Interviewer: Which residue stands out at this site?

Designer: A phenylalanine, sitting beside a run of arginines on a helix of the target, a DUF3775 domain-containing protein from Pseudomonas. All structures and binding effects here are predictions, not measurements.

Interviewer: The target sequence is: MKHLSTTKAASIVRLAAASHDEYRQRHPGNRILGGGELKALILEPDSQEEIAFVEAMRALSDDELLDLVALMCVGRGEHVENPEDPESIRGAFEGHAHSFSKDSHKELLDYISGKGAVIHRYLARGLDRVRFAYK

The starting antibody Fv is: VH: EVQLVESGGGLVQPGGSLRLSCAASGFTFSDYNMNWVRQAPGKGLEWVGFISSELYGGTTEYSTSVKGRFTISRDNSKNTLYLQMNSLRAEDTAVYYCARELFGSGFAFWGQGTLVTVSS VL: DIQMTQSPSSLSASVGDRVTITCRASSSVDELHWYQQKPGKAPKLLIYDANKLYSGVPSRFSGSGSGTDYTLTISSLQPEDFATYYCQQYDGKTYTFGQGTKLEIK

Predicted structure:
Amino acid sequence: MKHLSTTKAASIVRLAAASHDEYRQRHPGNRILGGGELKALILEPDSQEEIAFVEAMRALSDDELLDLVALMCVGRGEHVENPEDPESIRGAFEGHAHSFSKDSHKELLDYISGKGAVIHRYLARGLDRVRFAYK
Amino acid sequence: EVQLVESGGGLVQPGGSLRLSCAASGFTFSDYNMNWVRQAPGKGLEWVGFISSELYGGTTEYSTSVKGRFTISRDNSKNTLYLQMNSLRAEDTAVYYCARELFGSGFAFWGQGTLVTVSS
Amino acid sequence: DIQMTQSPSSLSASVGDRVTITCRASSSVDELHWYQQKPGKAPKLLIYDANKLYSGVPSRFSGSGSGTDYTLTISSLQPEDFATYYCQQYDGKTYTFGQGTKLEIK
Repeated sequence: MKHLSTTKAASIVRLAAASHDEYRQRHPGNRILGGGELKALILEPDSQEEIAFVEAMRALSDDELLDLVALMCVGRGEHVENPEDPESIRGAFEGHAHSFSKDSHKELLDYISGKGAVIHRYLARGLDRVRFAYK
Repeated sequence: EVQLVESGGGLVQPGGSLRLSCAASGFTFSDYNMNWVRQAPGKGLEWVGFISSELYGGTTEYSTSVKGRFTISRDNSKNTLYLQMNSLRAEDTAVYYCARELFGSGFAFWGQGTLVTVSS
Repeated sequence: DIQMTQSPSSLSASVGDRVTITCRASSSVDELHWYQQKPGKAPKLLIYDANKLYSGVPSRFSGSGSGTDYTLTISSLQPEDFATYYCQQYDGKTYTFGQGTKLEIK
């Protein structure tokens, strides 16, 4: 990653995980909901953990947030041909960073926030892949 | 090459304690989440828990079957993963494996296992 | 807690057969992996992230599925494929294995 440090990315991963753990405690069982259940969830107030996670992302610079979005996309496997090949990971990360380079901070924040309850997993996986590939 | 070697298994009485070790080599141990998985004789695989890499602060998660009785720890200076088992029960009898994650995408590397027998 | 149910629990098949093993989660899951285990040996990773072939695994193995329903397929069964097969899920916090499918070669 060019702008976002590994340490700062890991702290954001921990905030995302804490938000997810708090949500799981309020809604035991499956994280995937049907339409009516999803609507009720959308109407709930944000937890302190969710607020902390979103504000940590909002506080990132434009370049740091761009790195975070690219990290998440690598964690999802988007354009990753072989996650065990460092060149495949580097190409995917750089390609996503380039593709999102003209989006505003608000557009990037809206995009990453729209990935819902599994974002902590994608961020962790992406960070692990990217820090391995750039060693 | 990645190698994981478990040790410390043996016979123990119910209510007893035992500590398992997993010696790791061939990779930068502190960079990886590490897992314990067990298999009772003639039965399927059961995930026991994990400990996260140094980057994530060495946090742990446990299956409900062992939470409160088992503790996972690591010593990154010795490339060693530990499982402290307390208040052992007969149903804890199993072969215990350590396993390394493939960057959050399955367990690609496993040790040979060490047998723990809990009986009177 | 997510429960993982494999089907069938056992089967017998001939060399060259196409074999399908299914794994059903009680709720939708984020990750699904497949393992092969031979008697007296540690499990081996076959398929990760539902459909990605692990390095060194023969191309006759493939995976598919999403949400709650996942499938492991062996396109042309070989004698060395006698083993027990396990699926494994991750729900963002904990892992769970299926109960296993024993494959016998006839």

Numbering runs sequentially along each chain. H: and L: mark the antibody's heavy and light chains, and target residues carry no prefix. What does H:Phe103Arg do?

Designer: H:Phe103, in CDR-H3, rests against Asp128 and that phenylalanine, Phe132. Predicted affinity is much lower, and no reliable pose emerges. The edit probably trades aromatic packing for a positive charge on an already arginine-rich surface.

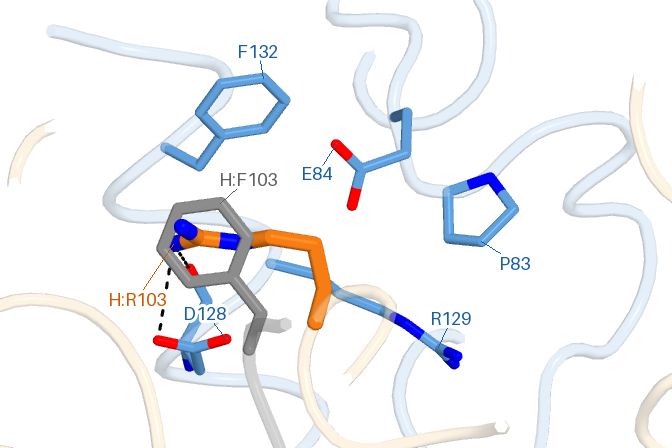
H:Phe103Arg near Pro83, Glu84, Asp128, Arg129 and Phe132, with the old side chain gray, the new one orange and target residues blue. These views use one predicted model apiece and draw its polar contacts as dashes; the description keeps to bonds found in a majority of the models.

Interviewer: And H:Ser53Gly?

Designer: This CDR-H2 serine only grazes Arg131. The calculation strongly disfavors the mutant and cannot place it with confidence. So faint a contact explains little; glycine may loosen the loop.

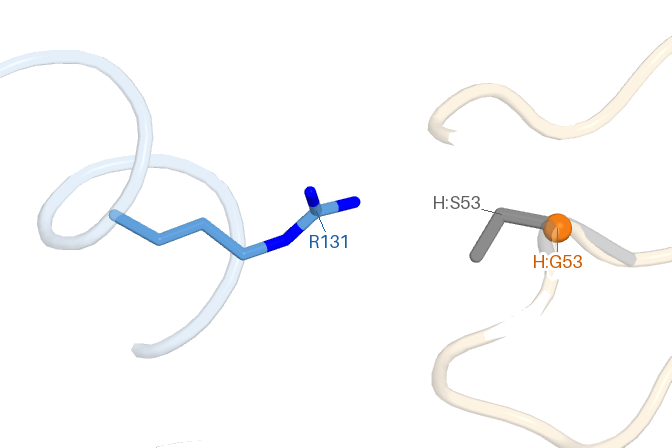
H:Ser53Gly near Arg131, overlaid on the earlier pose.

Interviewer: What about L:Ser27Pro?

Designer: The serine, in CDR-L1, just brushes Asn30. Proline is predicted to strengthen binding greatly, and this mutant becomes the baseline. It makes no lasting target contact itself, but L:Lys52 gains a hydrogen bond to the Val80 backbone, and L:Tyr95 one to Arg121. Proline restricts the backbone, so it may hold the loop in a useful shape.

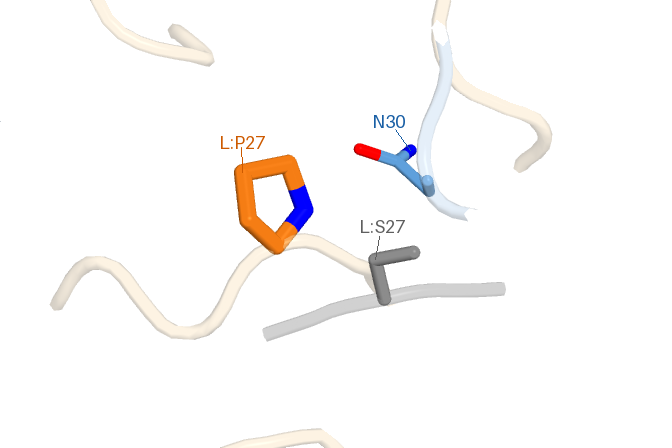
L:Ser27Pro near Asn30, with the old binder overlaid on the new pose.

Interviewer: How does H:Asn33Tyr compare with that baseline?

Designer: H:Asn33, in CDR-H1, has no persistent contact with the target. The edit is computed to be unfavorable. Tyrosine scarcely reaches Ala124 and Asp128, and the bond to Val80 goes, although H:Phe103 picks up Pro83. The ring seems to add bulk without finding a real partner.

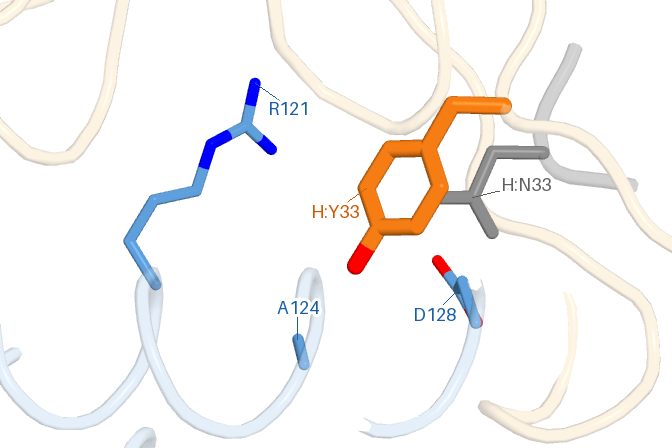
H:Asn33Tyr near Arg121, Ala124 and Asp128.

Interviewer: L:Asp91Tyr?

Designer: This CDR-L3 aspartate holds Arg24 through a salt bridge and a backbone hydrogen bond. With tyrosine, predicted affinity is lower. Both links vanish, and the ring merely skims Asn30. L:Lys93 gains a salt bridge to Asp21, but hydrogen bonds to Val80, Glu84 and His120 are lost. Arg24 appears to prefer an acidic partner.

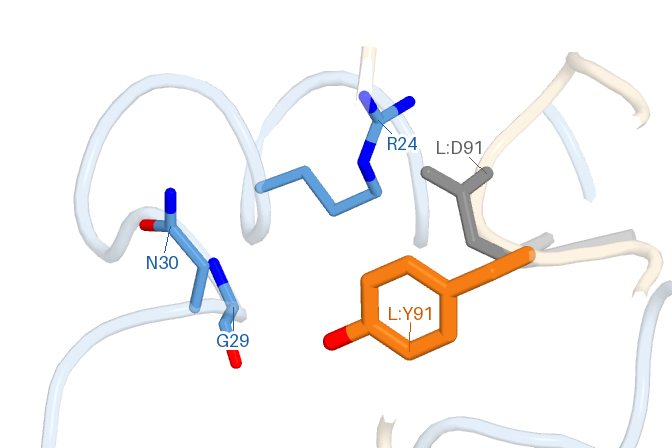
L:Asp91Tyr near Arg24, Gly29 and Asn30.

Interviewer: What happens with H:Ser105Gly?

Designer: In the baseline, this CDR-H3 serine lightly touches Arg125 and Arg129. Glycine is disfavored by the calculation. The light contacts remain, while hydrogen bonds to Arg131, Val80 and Glu84 disappear elsewhere. Added loop flexibility may be the cause.

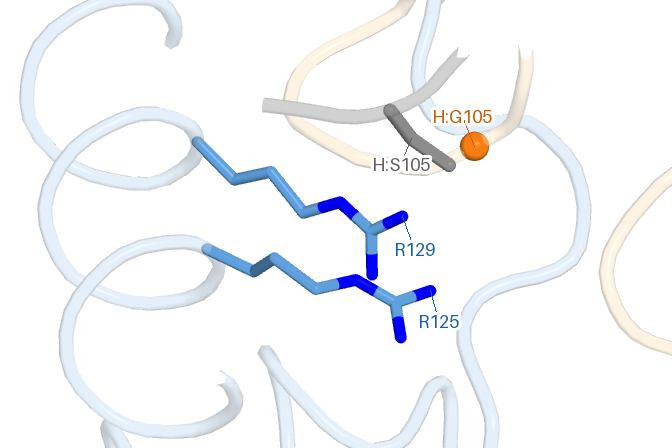
H:Ser105Gly near Arg125 and Arg129.

Interviewer: And H:Tyr32Val?

Designer: H:Tyr32, in CDR-H1, lies against Phe132. The edit is predicted to weaken binding sharply. Valine keeps no stable target contact, and the light chain loses its salt bridges to Arg129 and Arg24. Valine is probably too short to replace the ring-to-ring contact.

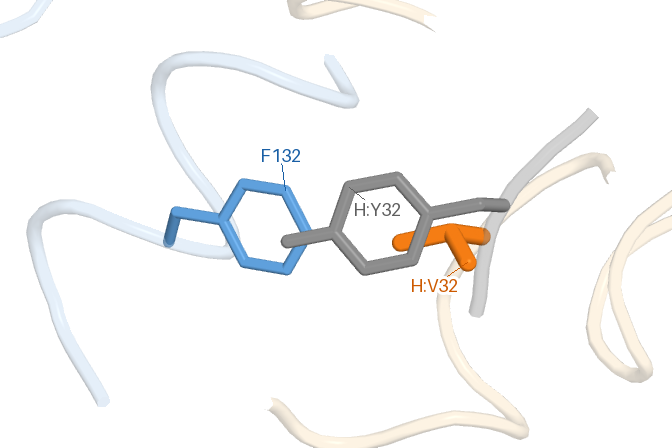
H:Tyr32Val near Phe132.

Interviewer: What does H:Leu55Met do?

Designer: This CDR-H2 leucine nestles among Thr6, Ala10, Leu127 and Arg131, and its backbone hydrogen-bonds to Arg14. Methionine is computed to be unfavorable. It keeps those contacts except Thr6, which suggests that branched leucine fills this largely nonpolar patch better.

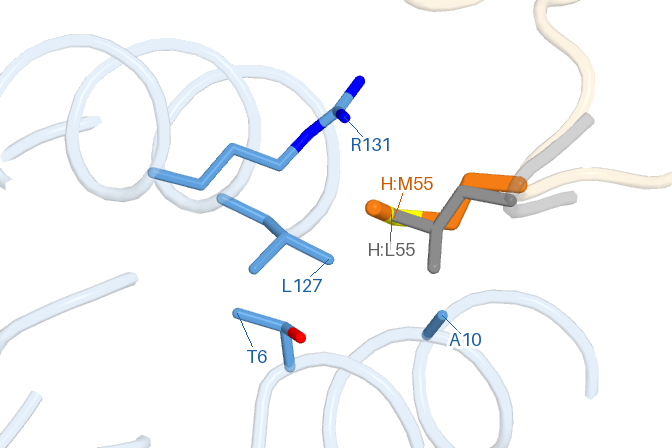
H:Leu55Met near Thr6, Ala10, Leu127 and Arg131.

Interviewer: H:Asp31Ala?

Designer: H:Asp31, in CDR-H1, forms salt bridges with Arg131 and Lys135, makes a backbone hydrogen bond to Arg131, and leans on Phe132. Predicted affinity is far lower without it, and the pose becomes uncertain. Alanine cannot pair with either positive charge, which likely removes an anchor.

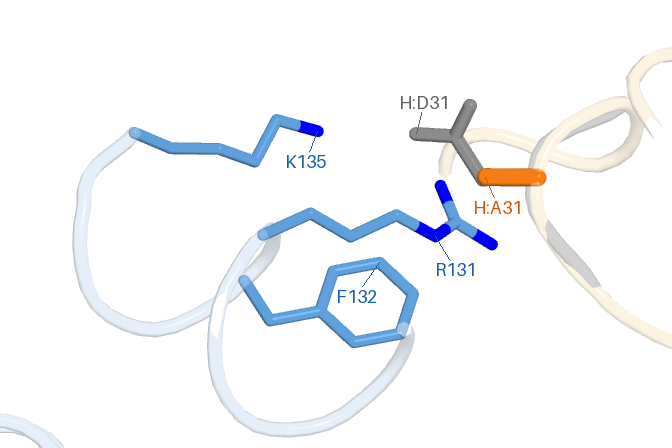
H:Asp31Ala near Arg131, Phe132 and Lys135, overlaid on the earlier pose.

Interviewer: How about H:Ser105Asn?

Designer: That is again the serine at the fringe of Arg125 and Arg129. The calculation heavily disfavors asparagine. It only grazes those two and Arg121, while light-chain hydrogen bonds to Val80 and Glu84 drop out. With both a smaller and a larger residue doing worse, serine may be the right size to support the loop, though the contacts don't settle it.

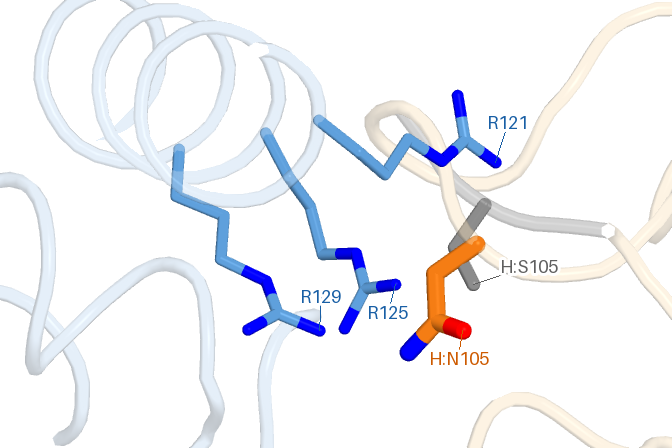
H:Ser105Asn near Arg121, Arg125 and Arg129.

Interviewer: And H:Tyr56Trp?

Designer: H:Tyr56, in CDR-H2, covers Ala10, Val13 and Leu127. Predicted affinity is essentially unchanged, so the baseline keeps tyrosine. Tryptophan extends to Ala124 and Asp128, hydrogen-bonding to the latter. However, H:Leu55 loses Ala10, H:Asp31 its backbone bond to Arg131, and L:Asp49 its salt bridge to Arg129. Gains and losses seem to cancel.

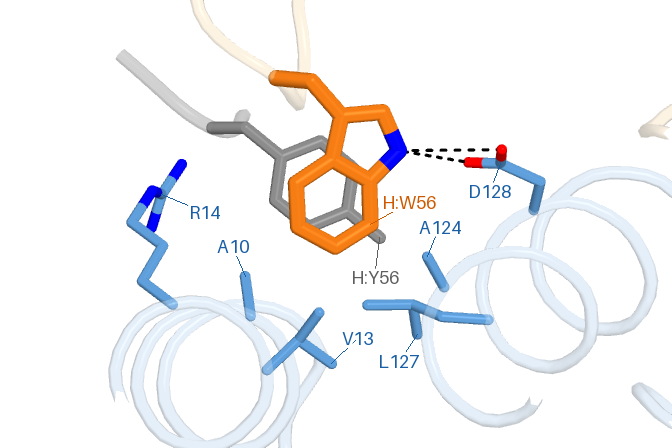
H:Tyr56Trp near Ala10, Val13, Arg14, Ala124, Leu127 and Asp128.

Interviewer: What about L:Val29Pro?

Designer: This CDR-L1 valine sits against Val118. Proline is computed to be highly unfavorable, leaving no trustworthy pose. It may distort the loop and break that hydrophobic contact. Proline's effect evidently depends on position, even within one loop.

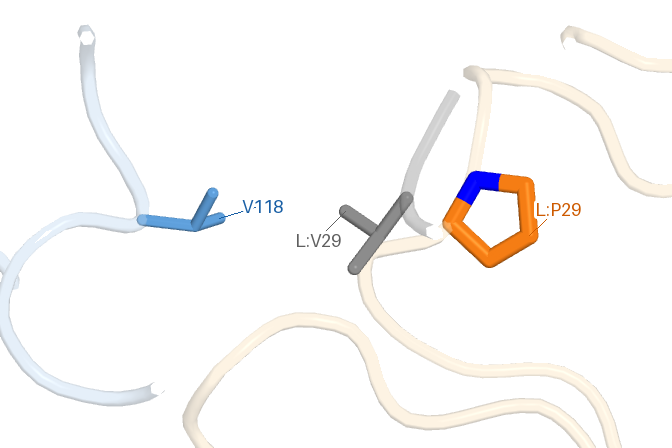
L:Val29Pro near Val118, overlaid on the earlier pose.

Interviewer: H:Leu55Gln?

Designer: We are back at the leucine among Thr6, Ala10, Leu127 and Arg131. Glutamine is predicted to weaken binding severely, and no dependable binding mode appears. A polar amide probably suits this patch poorly, which fits the smaller penalty for nonpolar methionine.

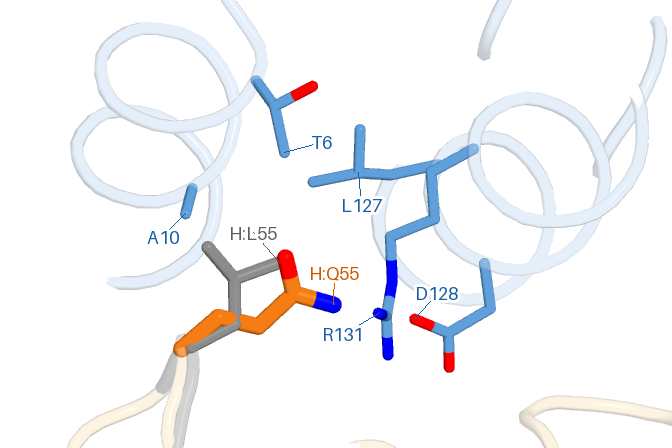
H:Leu55Gln near Thr6, Ala10, Leu127, Asp128 and Arg131, overlaid on the earlier pose.

Interviewer: What does L:Tyr48Ala do?

Designer: This framework tyrosine presses on Pro83 in a target loop. Alanine gives much lower predicted affinity, with no convincing pose. Aromatic rings pack well against proline, and a methyl group presumably leaves a gap.

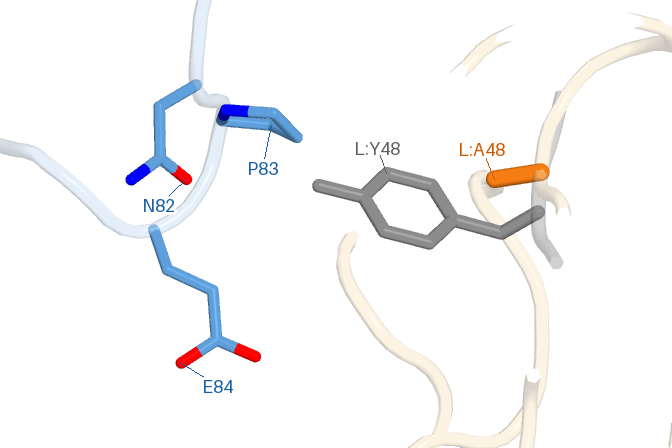
L:Tyr48Ala near Asn82, Pro83 and Glu84.

Interviewer: And L:Tyr48Trp?

Designer: From the same contact with Pro83, the switch to tryptophan is disfavored, though the calculation penalizes it less than alanine. Pro83 stays covered and H:Phe103 gains contacts with Arg129, but nearby L:Asp49, L:Lys52 and L:Tyr54 lose links to Arg129, Val80 and Glu84, respectively. The larger ring may crowd its neighbors.

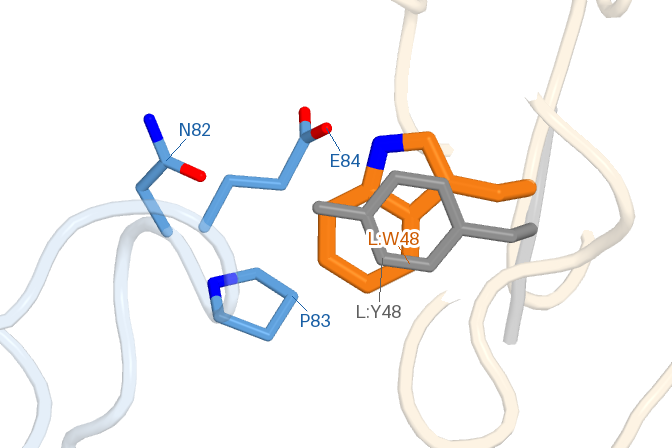
L:Tyr48Trp near Asn82, Pro83 and Glu84.

Interviewer: How does L:Tyr90Phe fare?

Designer: L:Tyr90, in CDR-L3, lies against Arg121. Removing its hydroxyl is predicted to strengthen binding, so this mutant, which retains L:Pro27, is the new baseline. The ring still meets Arg121, while L:Tyr48 adds packing with Glu84 and L:Lys93 with Arg24. The hydroxyl had no hydrogen bond to the target, and its removal may let the light chain settle more snugly.

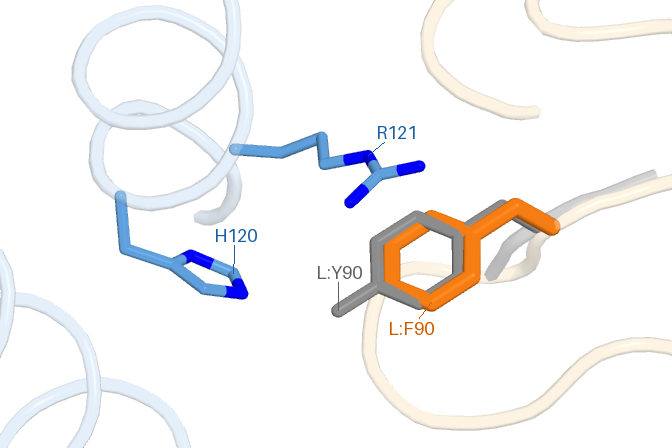
L:Tyr90Phe near His120 and Arg121.

Interviewer: And L:Gly92Asp?

Designer: This CDR-L3 glycine hydrogen-bonds to His120 through its backbone. Aspartate is computed to be unfavorable. It swaps that bond for one to His20 and a salt bridge to Arg24. Across the interface, H:Phe103 gains contacts, but H:Asp31 and H:Tyr32 lose Phe132, and H:Leu55 its bond to Arg14. The new pairing may pull the antibody out of position.

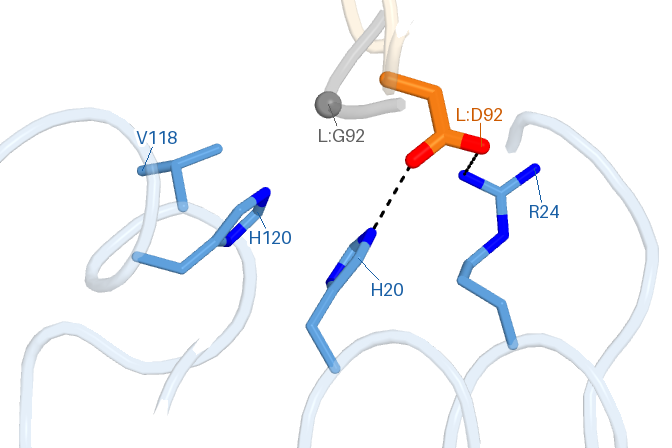
L:Gly92Asp near His20, Arg24, Val118 and His120.

Interviewer: Which design is best overall?

Designer: The one carrying L:Ser27Pro and L:Tyr90Phe. Its predicted affinity is far higher than the starting design's, with moderate confidence in the modelled interface. Its sequence is: VH: EVQLVESGGGLVQPGGSLRLSCAASGFTFSDYNMNWVRQAPGKGLEWVGFISSELYGGTTEYSTSVKGRFTISRDNSKNTLYLQMNSLRAEDTAVYYCARELFGSGFAFWGQGTLVTVSS VL: DIQMTQSPSSLSASVGDRVTITCRASPSVDELHWYQQKPGKAPKLLIYDANKLYSGVPSRFSGSGSGTDYTLTISSLQPEDFATYYCQQFDGKTYTFGQGTKLEIK

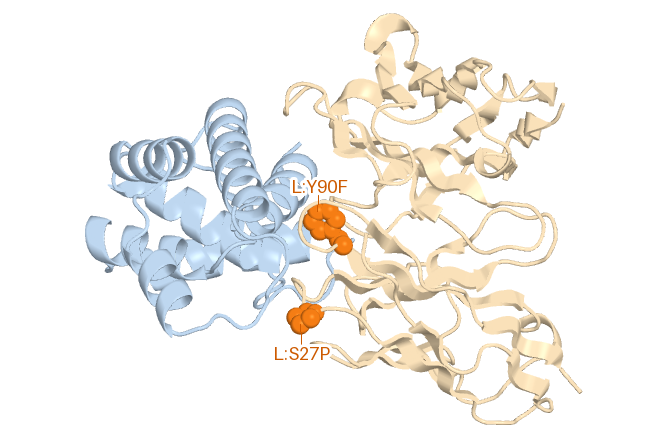
The final complex, with the target pale blue, the binder pale orange and the side chains that differ from the start as orange spheres.

Interviewer: So what does this target want from a binder?

Designer: The predictions favor aromatic rings at H:32 and H:103 around Phe132, leucine at H:55, and tyrosine or tryptophan at H:56 over the patch around Ala10 and Leu127. On the light chain, they favor tyrosine at L:48 against Pro83, valine at L:29 against Val118, and phenylalanine at L:90 against Arg121.

The target's positive charges are best met by aspartates at H:31, for Arg131 and Lys135, and L:91, for Arg24. L:Glu31 and L:Asp49 also form salt bridges with arginines, though no mutant tests them. For what is probably loop shape, the calculations prefer proline at L:27, serine at H:53 and H:105, and glycine at L:92.

They argue against arginine at H:103, a polar residue at H:55, proline at L:29, shrinking the aromatic contacts, and extra bulk at H:33 or L:48. Even a new salt bridge can come with lower predicted affinity when contacts elsewhere are lost.